# Shaping a minibinder against NusB

Our target was the bacterial antitermination protein NusB: MLEFNAMLIRPAGVGTWTYLNVPVHVDEVFGTKNQVKVKGTLNDIPFQGTLMPHGDGSHFLVVNKEIRDAARVTTGDTVHCTIEQDFGARAVLAPDDFLQSLMQHESANLFYEELAYSYQKEYVAWIDSAKRPETRTRRIQQAVEKLSRAEKLKS

We started from this minibinder: MKAEKDGVLVELPPNPKLGYVILGIAYKDKDGKSQEDASGYYIEKGKPFEATLPLNDKKVILRIVYTLEGKFELLLSNNPLVAELFNEIRARIN

Co-folded model of the target and the binder:
Amino acid sequence: MLEFNAMLIRPAGVGTWTYLNVPVHVDEVFGTKNQVKVKGTLNDIPFQGTLMPHGDGSHFLVVNKEIRDAARVTTGDTVHCTIEQDFGARAVLAPDDFLQSLMQHESANLFYEELAYSYQKEYVAWIDSAKRPETRTRRIQQAVEKLSRAEKLKS
Amino acid sequence: MKAEKDGVLVELPPNPKLGYVILGIAYKDKDGKSQEDASGYYIEKGKPFEATLPLNDKKVILRIVYTLEGKFELLLSNNPLVAELFNEIRARIN
């Protein structure tokens, strides 16, 4: 686990992102020059994120608006961080046709995003198990309807 | 790379060879205040990823793939303006 202080920076000529530099060689600590999924705290606010490589063995962390607002910090502030690798991070990416239907039904999409991984996997597996396109389309319609009522597939 | 239209700026620094991209958005809100946000995303060639960007009180969704040929493609979006801006950027990067 790493613990450090770092300043929030906006790169010169960049209008959209704020980051901090991790003040140690992350490749030496976590054993990779690639991105590292992490969890930890920023000013005692819990967060999940990704350490992105600069390419020289050092890494940075993008500090998005949600985290900045929760911690009440902005560019130029120094923050206190704790981080460790997050081996438990998982996501179930909805198939394109399912996502397209979810995007048209905001309440269903919001509930789907709040579902734990195992319940998201149940919906996706049920839709993907349809052998015929007509059955798949019907299952997507049924899934969006259940999700709009805040229901798990097997409830 | 940046693209801007109708007061909305989208930004994608090209760094796919390091296994990630950062996708950002900036705009002025209804009160005239500058707003900005960005997130980083893992990239695996041929595997889609989903980016979410704030625009006012809505979430813009982009499903993107970095193809096996080393090109970005936009698969889905719920916002035509942001999709247009992303497509302008990818045409210059690809």

Every structure and every effect on binding here was computed rather than measured.

## The binder's sheet and its neighbours on NusB

In the first round, due to Y42P and L76E in the binder, the predicted interaction was undermined, and the starting design remained the incumbent. Y42 had rested against target Q35, and L76 against target D96 and L99. The variant could not be placed reliably. A glutamate beside D96 may have been repelled, but the mutations came together, so neither could be blamed alone.

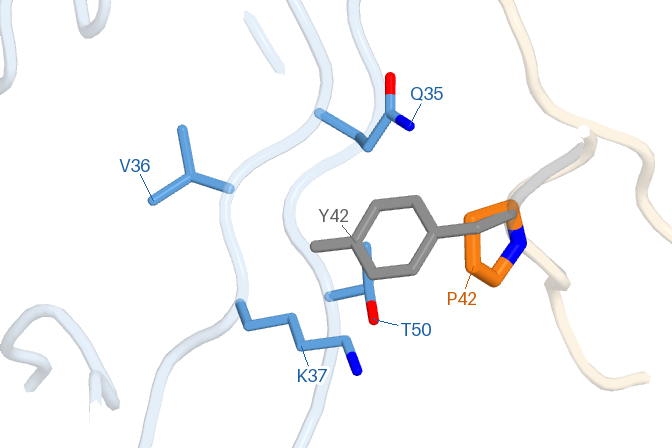
Y42P overlaid on the earlier pose, with the old side chain gray, the new one orange, and target Q35, V36, K37 and T50 blue. Here and below, any dashes link polar atoms that lie close in one sampled model; some don't hold up in repeat predictions, and the text doesn't count them.

Next, S39D in the binder was expected to raise affinity for NusB. The serine, on strand 4, had only grazed target V62 and N64. Aspartate lay against N64 and hydrogen-bonded to it, plausibly because a carboxylate is a good acceptor for an amide. The pose also shifted, rearranging contacts around target G13 to W17, so that bond may not have been the whole story. We carried S39D forward.

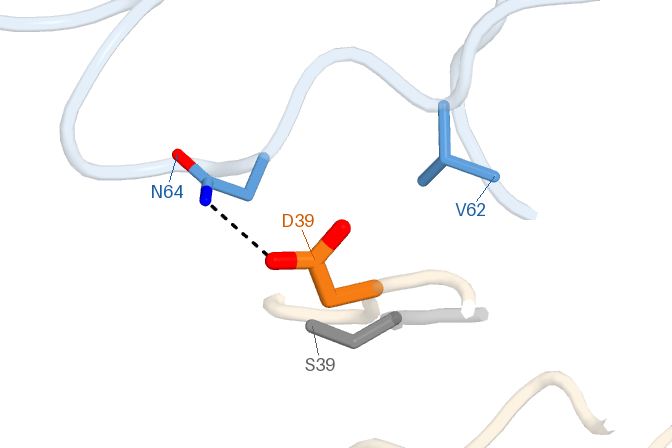
S39D beside target V62 and N64.

Now consider K2F with A38G. Relative to the incumbent, predicted affinity was raised, and both were kept. On strand 1, phenylalanine settled against target V14, a nonpolar side chain the lysine had merely brushed. On strand 4, A38 had touched target W17, whereas glycine made a backbone-to-backbone hydrogen bond with target T16 in a shifted pose. Perhaps removing the methyl let the chains approach, though this round could not divide the credit.

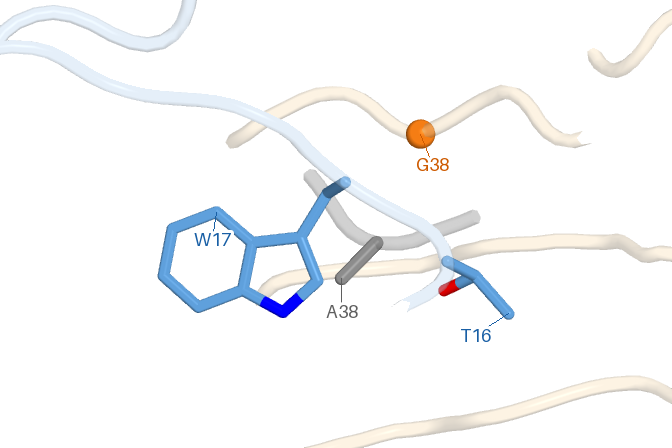
A38G beside target T16 and W17.

## Facing the target's helices

E50Y with K59Y greatly weakened predicted binding. Binder E50, on strand 5, had leaned on target L99, while K59, on strand 6, had formed a salt bridge with target E113. No dependable pose emerged for the variant. Tyrosine could not have supplied the lysine's positive charge, but either mutation might have caused the loss.

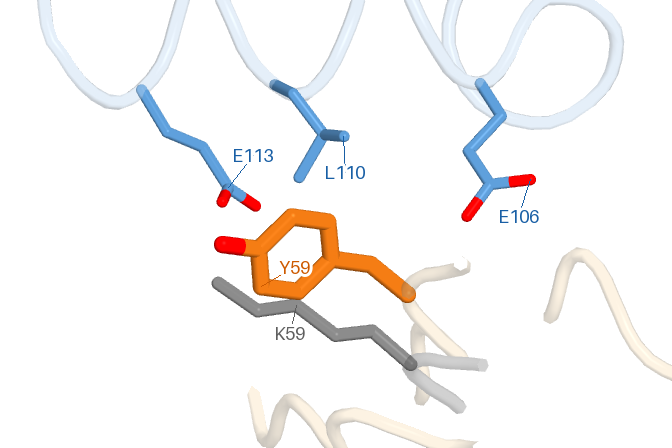
K59Y overlaid on the earlier pose, with target E106, L110 and E113.

The single E50Q variant was then set against the incumbent, and its computed binding was far inferior. You might have expected otherwise: E50 sat near the like charge of target E113, and glutamine offered a similar shape without that repulsion. Yet the binder's placement became uncertain. The contacts did not explain why glutamate was preferred.

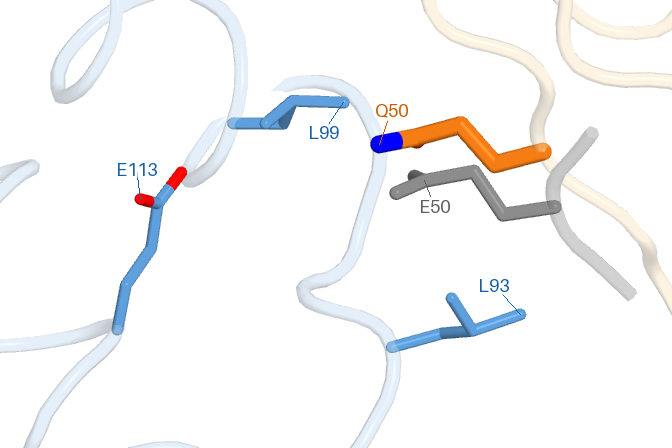
E50Q among target L93, L99 and E113.

## Around target T16 and W17

Introduced together into the binder, D37N and D39P gave a predicted affinity that was severely compromised. D37 had hydrogen-bonded to the backbones of target T16 and K65, and D39 to target N64. We had no trustworthy complex to inspect afterwards. Proline, with its restricted backbone and missing amide hydrogen, may have distorted strand 4, although the pair also removed negative charge near target K65.

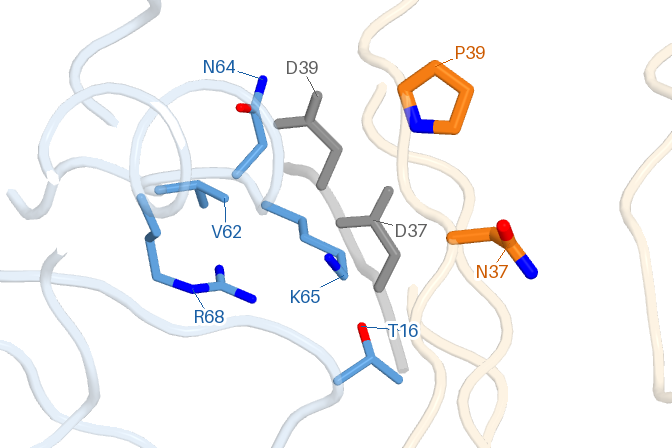
D37N and D39P with target T16, V62, N64, K65 and R68.

Due to G38A, a return to the starting residue, the modelled interaction was badly undermined. Alanine regained its contact with target W17, but the backbone bonds from binder positions 38 and 37 to target T16 disappeared. So did the salt bridge from binder K58 to target E106, although binder E36 gained one with target R68. This round isolated position 38, and suggested that close backbone pairing was worth more than the methyl's packing. Glycine stayed.

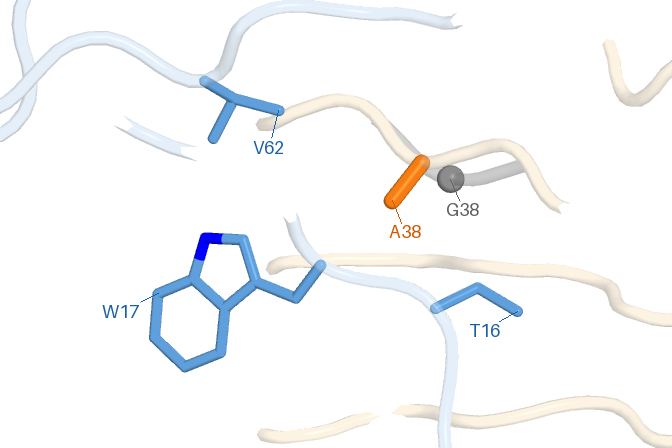
G38A beside target T16, W17 and V62.

I22P in the binder was expected to lower affinity sharply. From strand 3, isoleucine had nestled against the aromatic rings of target W17 and F60. With proline, no convincing bound arrangement appeared. The likely cost was both a hydrophobic contact and the regular strand that supported it.

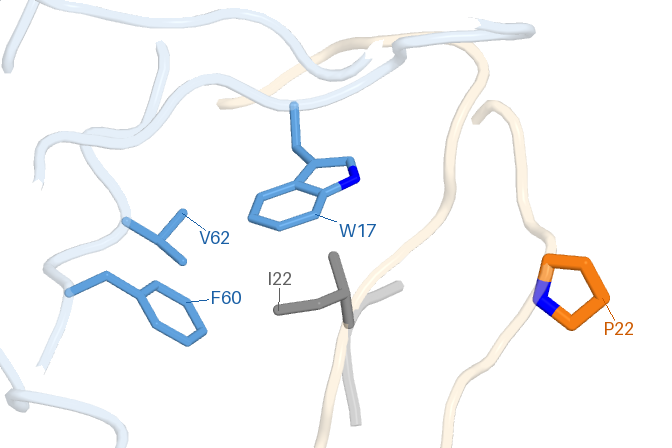
I22P overlaid on the earlier pose, with target W17, F60 and V62.

## Glutamates across the interface

Consider E50I. Relative to the incumbent, the binder's predicted affinity was greatly lowered. Isoleucine might have seemed a natural partner for target L99, which the glutamate had touched, but the variant had no well-defined position on NusB. Together with E50Q, this suggested that neither similar shape nor hydrophobicity could replace the carboxylate, for reasons the contacts left open.

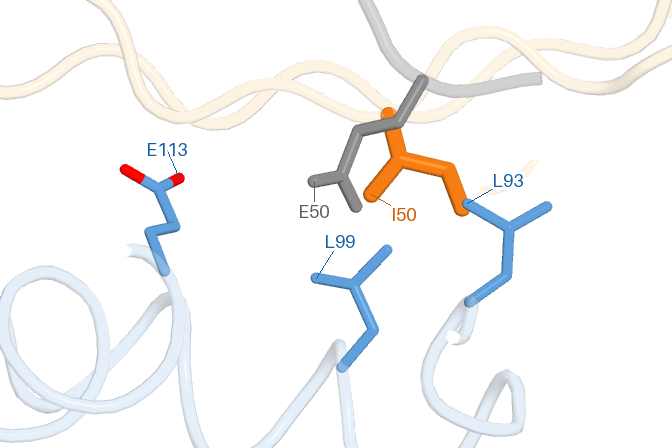
E50I overlaid on the earlier pose, with target L93, L99 and E113.

E36Q had essentially no effect on predicted binding. On strand 4, glutamine kept the packing against target R10 and T16 but gave up the salt bridge to R10. It made hydrogen bonds to target T18 and the backbone of W17, and through its own backbone to target R68. The exchange apparently balanced out, and the incumbent retained E36.

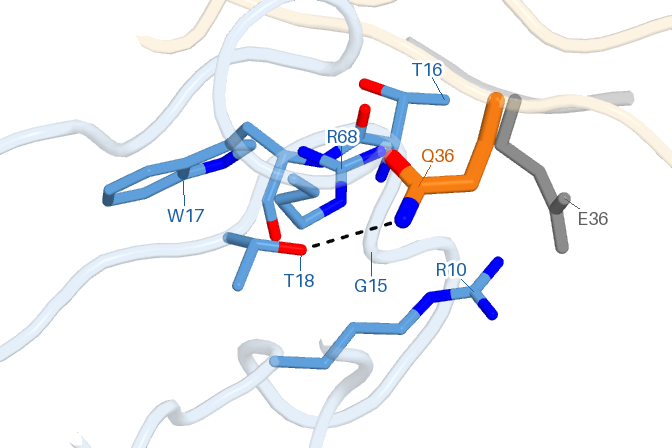
E36Q with target R10, G15, T16, W17, T18 and R68.

The variant carrying E11I and L76F was set against the incumbent, and its modelled binding proved far inferior. E11, on strand 2, had lain against target V14 and hydrogen-bonded to target T16. L76, on strand 7, had fitted among target D96, L99, Q100 and M103. The new pose was too uncertain to read. Isoleucine's inability to make side-chain hydrogen bonds, crowding by phenylalanine, or both could have been responsible.

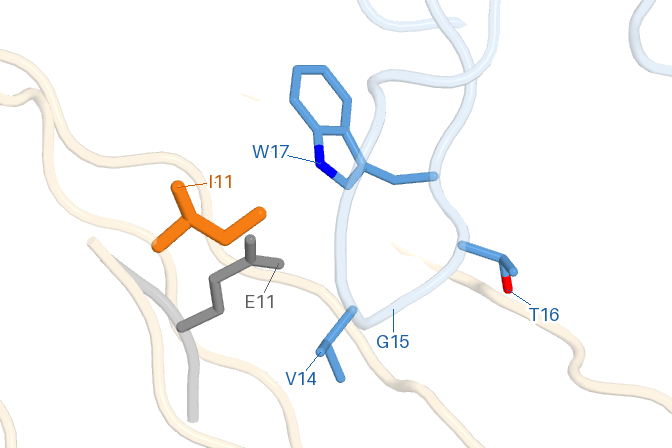
E11I beside target V14, G15, T16 and W17.

## Target V14, K65 and the stretch from L93 to M103

Introduced into the binder, F2L and Y41R left predicted affinity heavily compromised. F2 had covered target V14, while Y41, on strand 4, had scarcely reached target M52. The variant found no reliable seat on the target. Leucine may have covered V14 less well, or arginine may have brought charge into nonpolar surroundings, but we could not tell these apart.

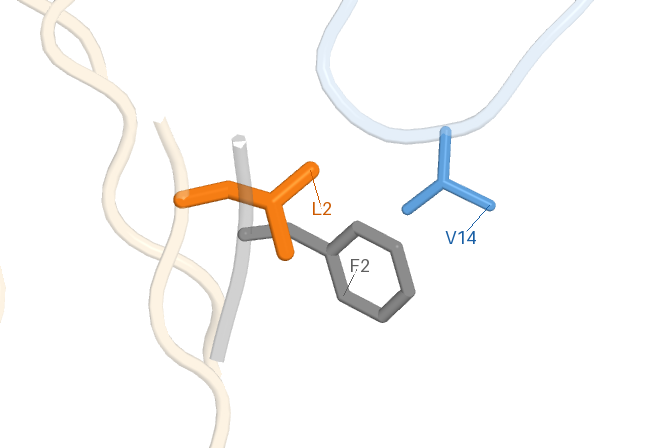
F2L beside target V14.

Due to D37G and L76D, the computed interaction was strongly undermined. D37 had engaged target T16 and K65, and L76 the helical surface around target L99; their replacements could not be located with confidence. Glycine may have loosened strand 4. And, as in the first round, an acid replaced leucine near target D96, again with a second mutation clouding the cause.

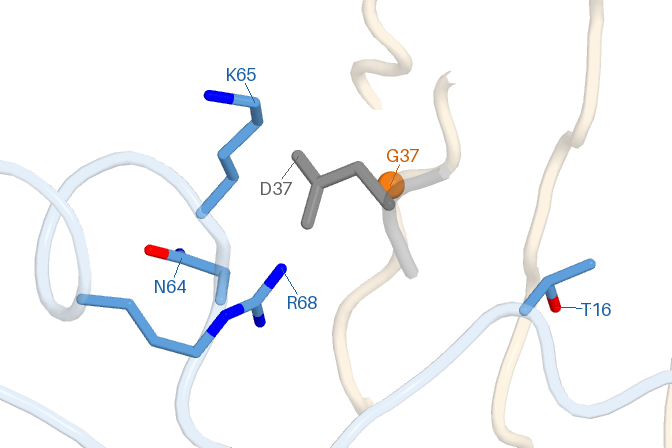
D37G overlaid on the earlier pose, with target T16, N64, K65 and R68.

P48I and S77W in the binder were expected to lower affinity substantially. In a loop, isoleucine made fuller contact with target L93 than proline had. On strand 7, serine had skimmed target M103, and tryptophan found no consistent partner. Meanwhile, binder E50 lost contact with target L99, and binder K58 lost its salt bridge to target E106. A local gain seemed to be outweighed by disruption nearby.

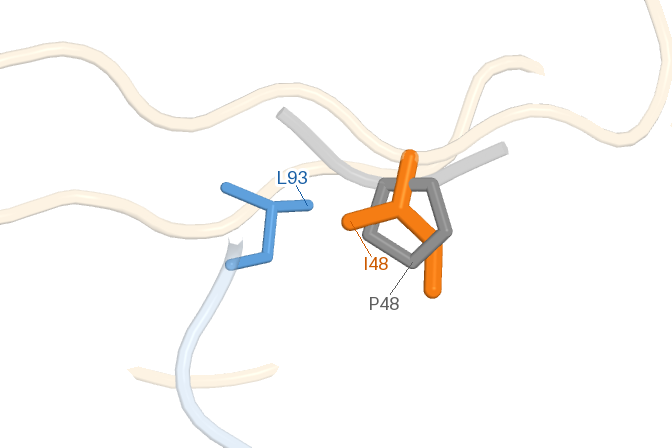
P48I beside target L93.

## Around target M52

Consider G40S with Y42P. Relative to the incumbent, predicted affinity was raised, and we kept both. On strand 4, serine pressed against target M52 and V62, which glycine had hardly reached. Proline preserved the contact with target Q35 and also met M52. A closer fit over that methionine was a plausible explanation, though neither mutation was tested alone. Because Y42P had also appeared in the first round, suspicion for that loss moved toward L76E, with the caveat that the surrounding design had changed.

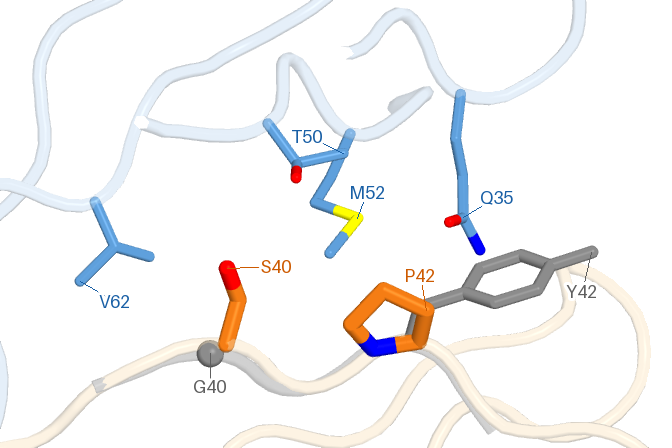
Y42P and G40S with target Q35, T50, M52 and V62.

## The whole interface

The best design combined K2F, A38G, S39D, G40S and Y42P. It had a confidently modelled interface and was predicted to bind far better than the start.

Its sequence was: MFAEKDGVLVELPPNPKLGYVILGIAYKDKDGKSQEDGDSYPIEKGKPFEATLPLNDKKVILRIVYTLEGKFELLLSNNPLVAELFNEIRARIN

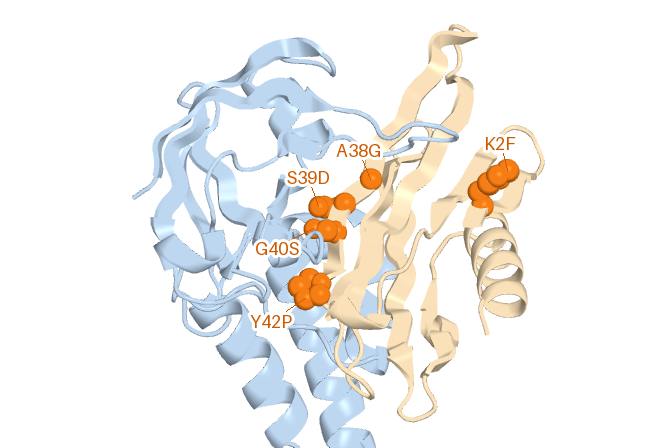
The final complex, with the target pale blue, the binder pale orange, and side chains that differ from the start as orange spheres.

So what did NusB want from a binder? Above all, the predictions favored a close-fitting strand 4: glycine at 38 for backbone pairing with target T16, aspartate at 39 for target N64, and serine at 40 together with proline at 42 over target M52. Position 36 accepted either glutamate or glutamine.

Around that strand, they favored hydrophobic binder residues, with I22 against target W17 and F60, F2 against target V14, and L76 against target L99. They also favored keeping the binder's charged E11, D37, E50 and K59. Of all these, only I22 and E50 were tested singly. Binder Y20, against target M52 and F60, and binder R63, paired with target D96, were part of the interface but were never varied.

The predictions argued against even a methyl at binder position 38, proline at 22, and neutral replacements for E50. Less directly, they discouraged proline at 39 and acidic or bulkier side chains at 76.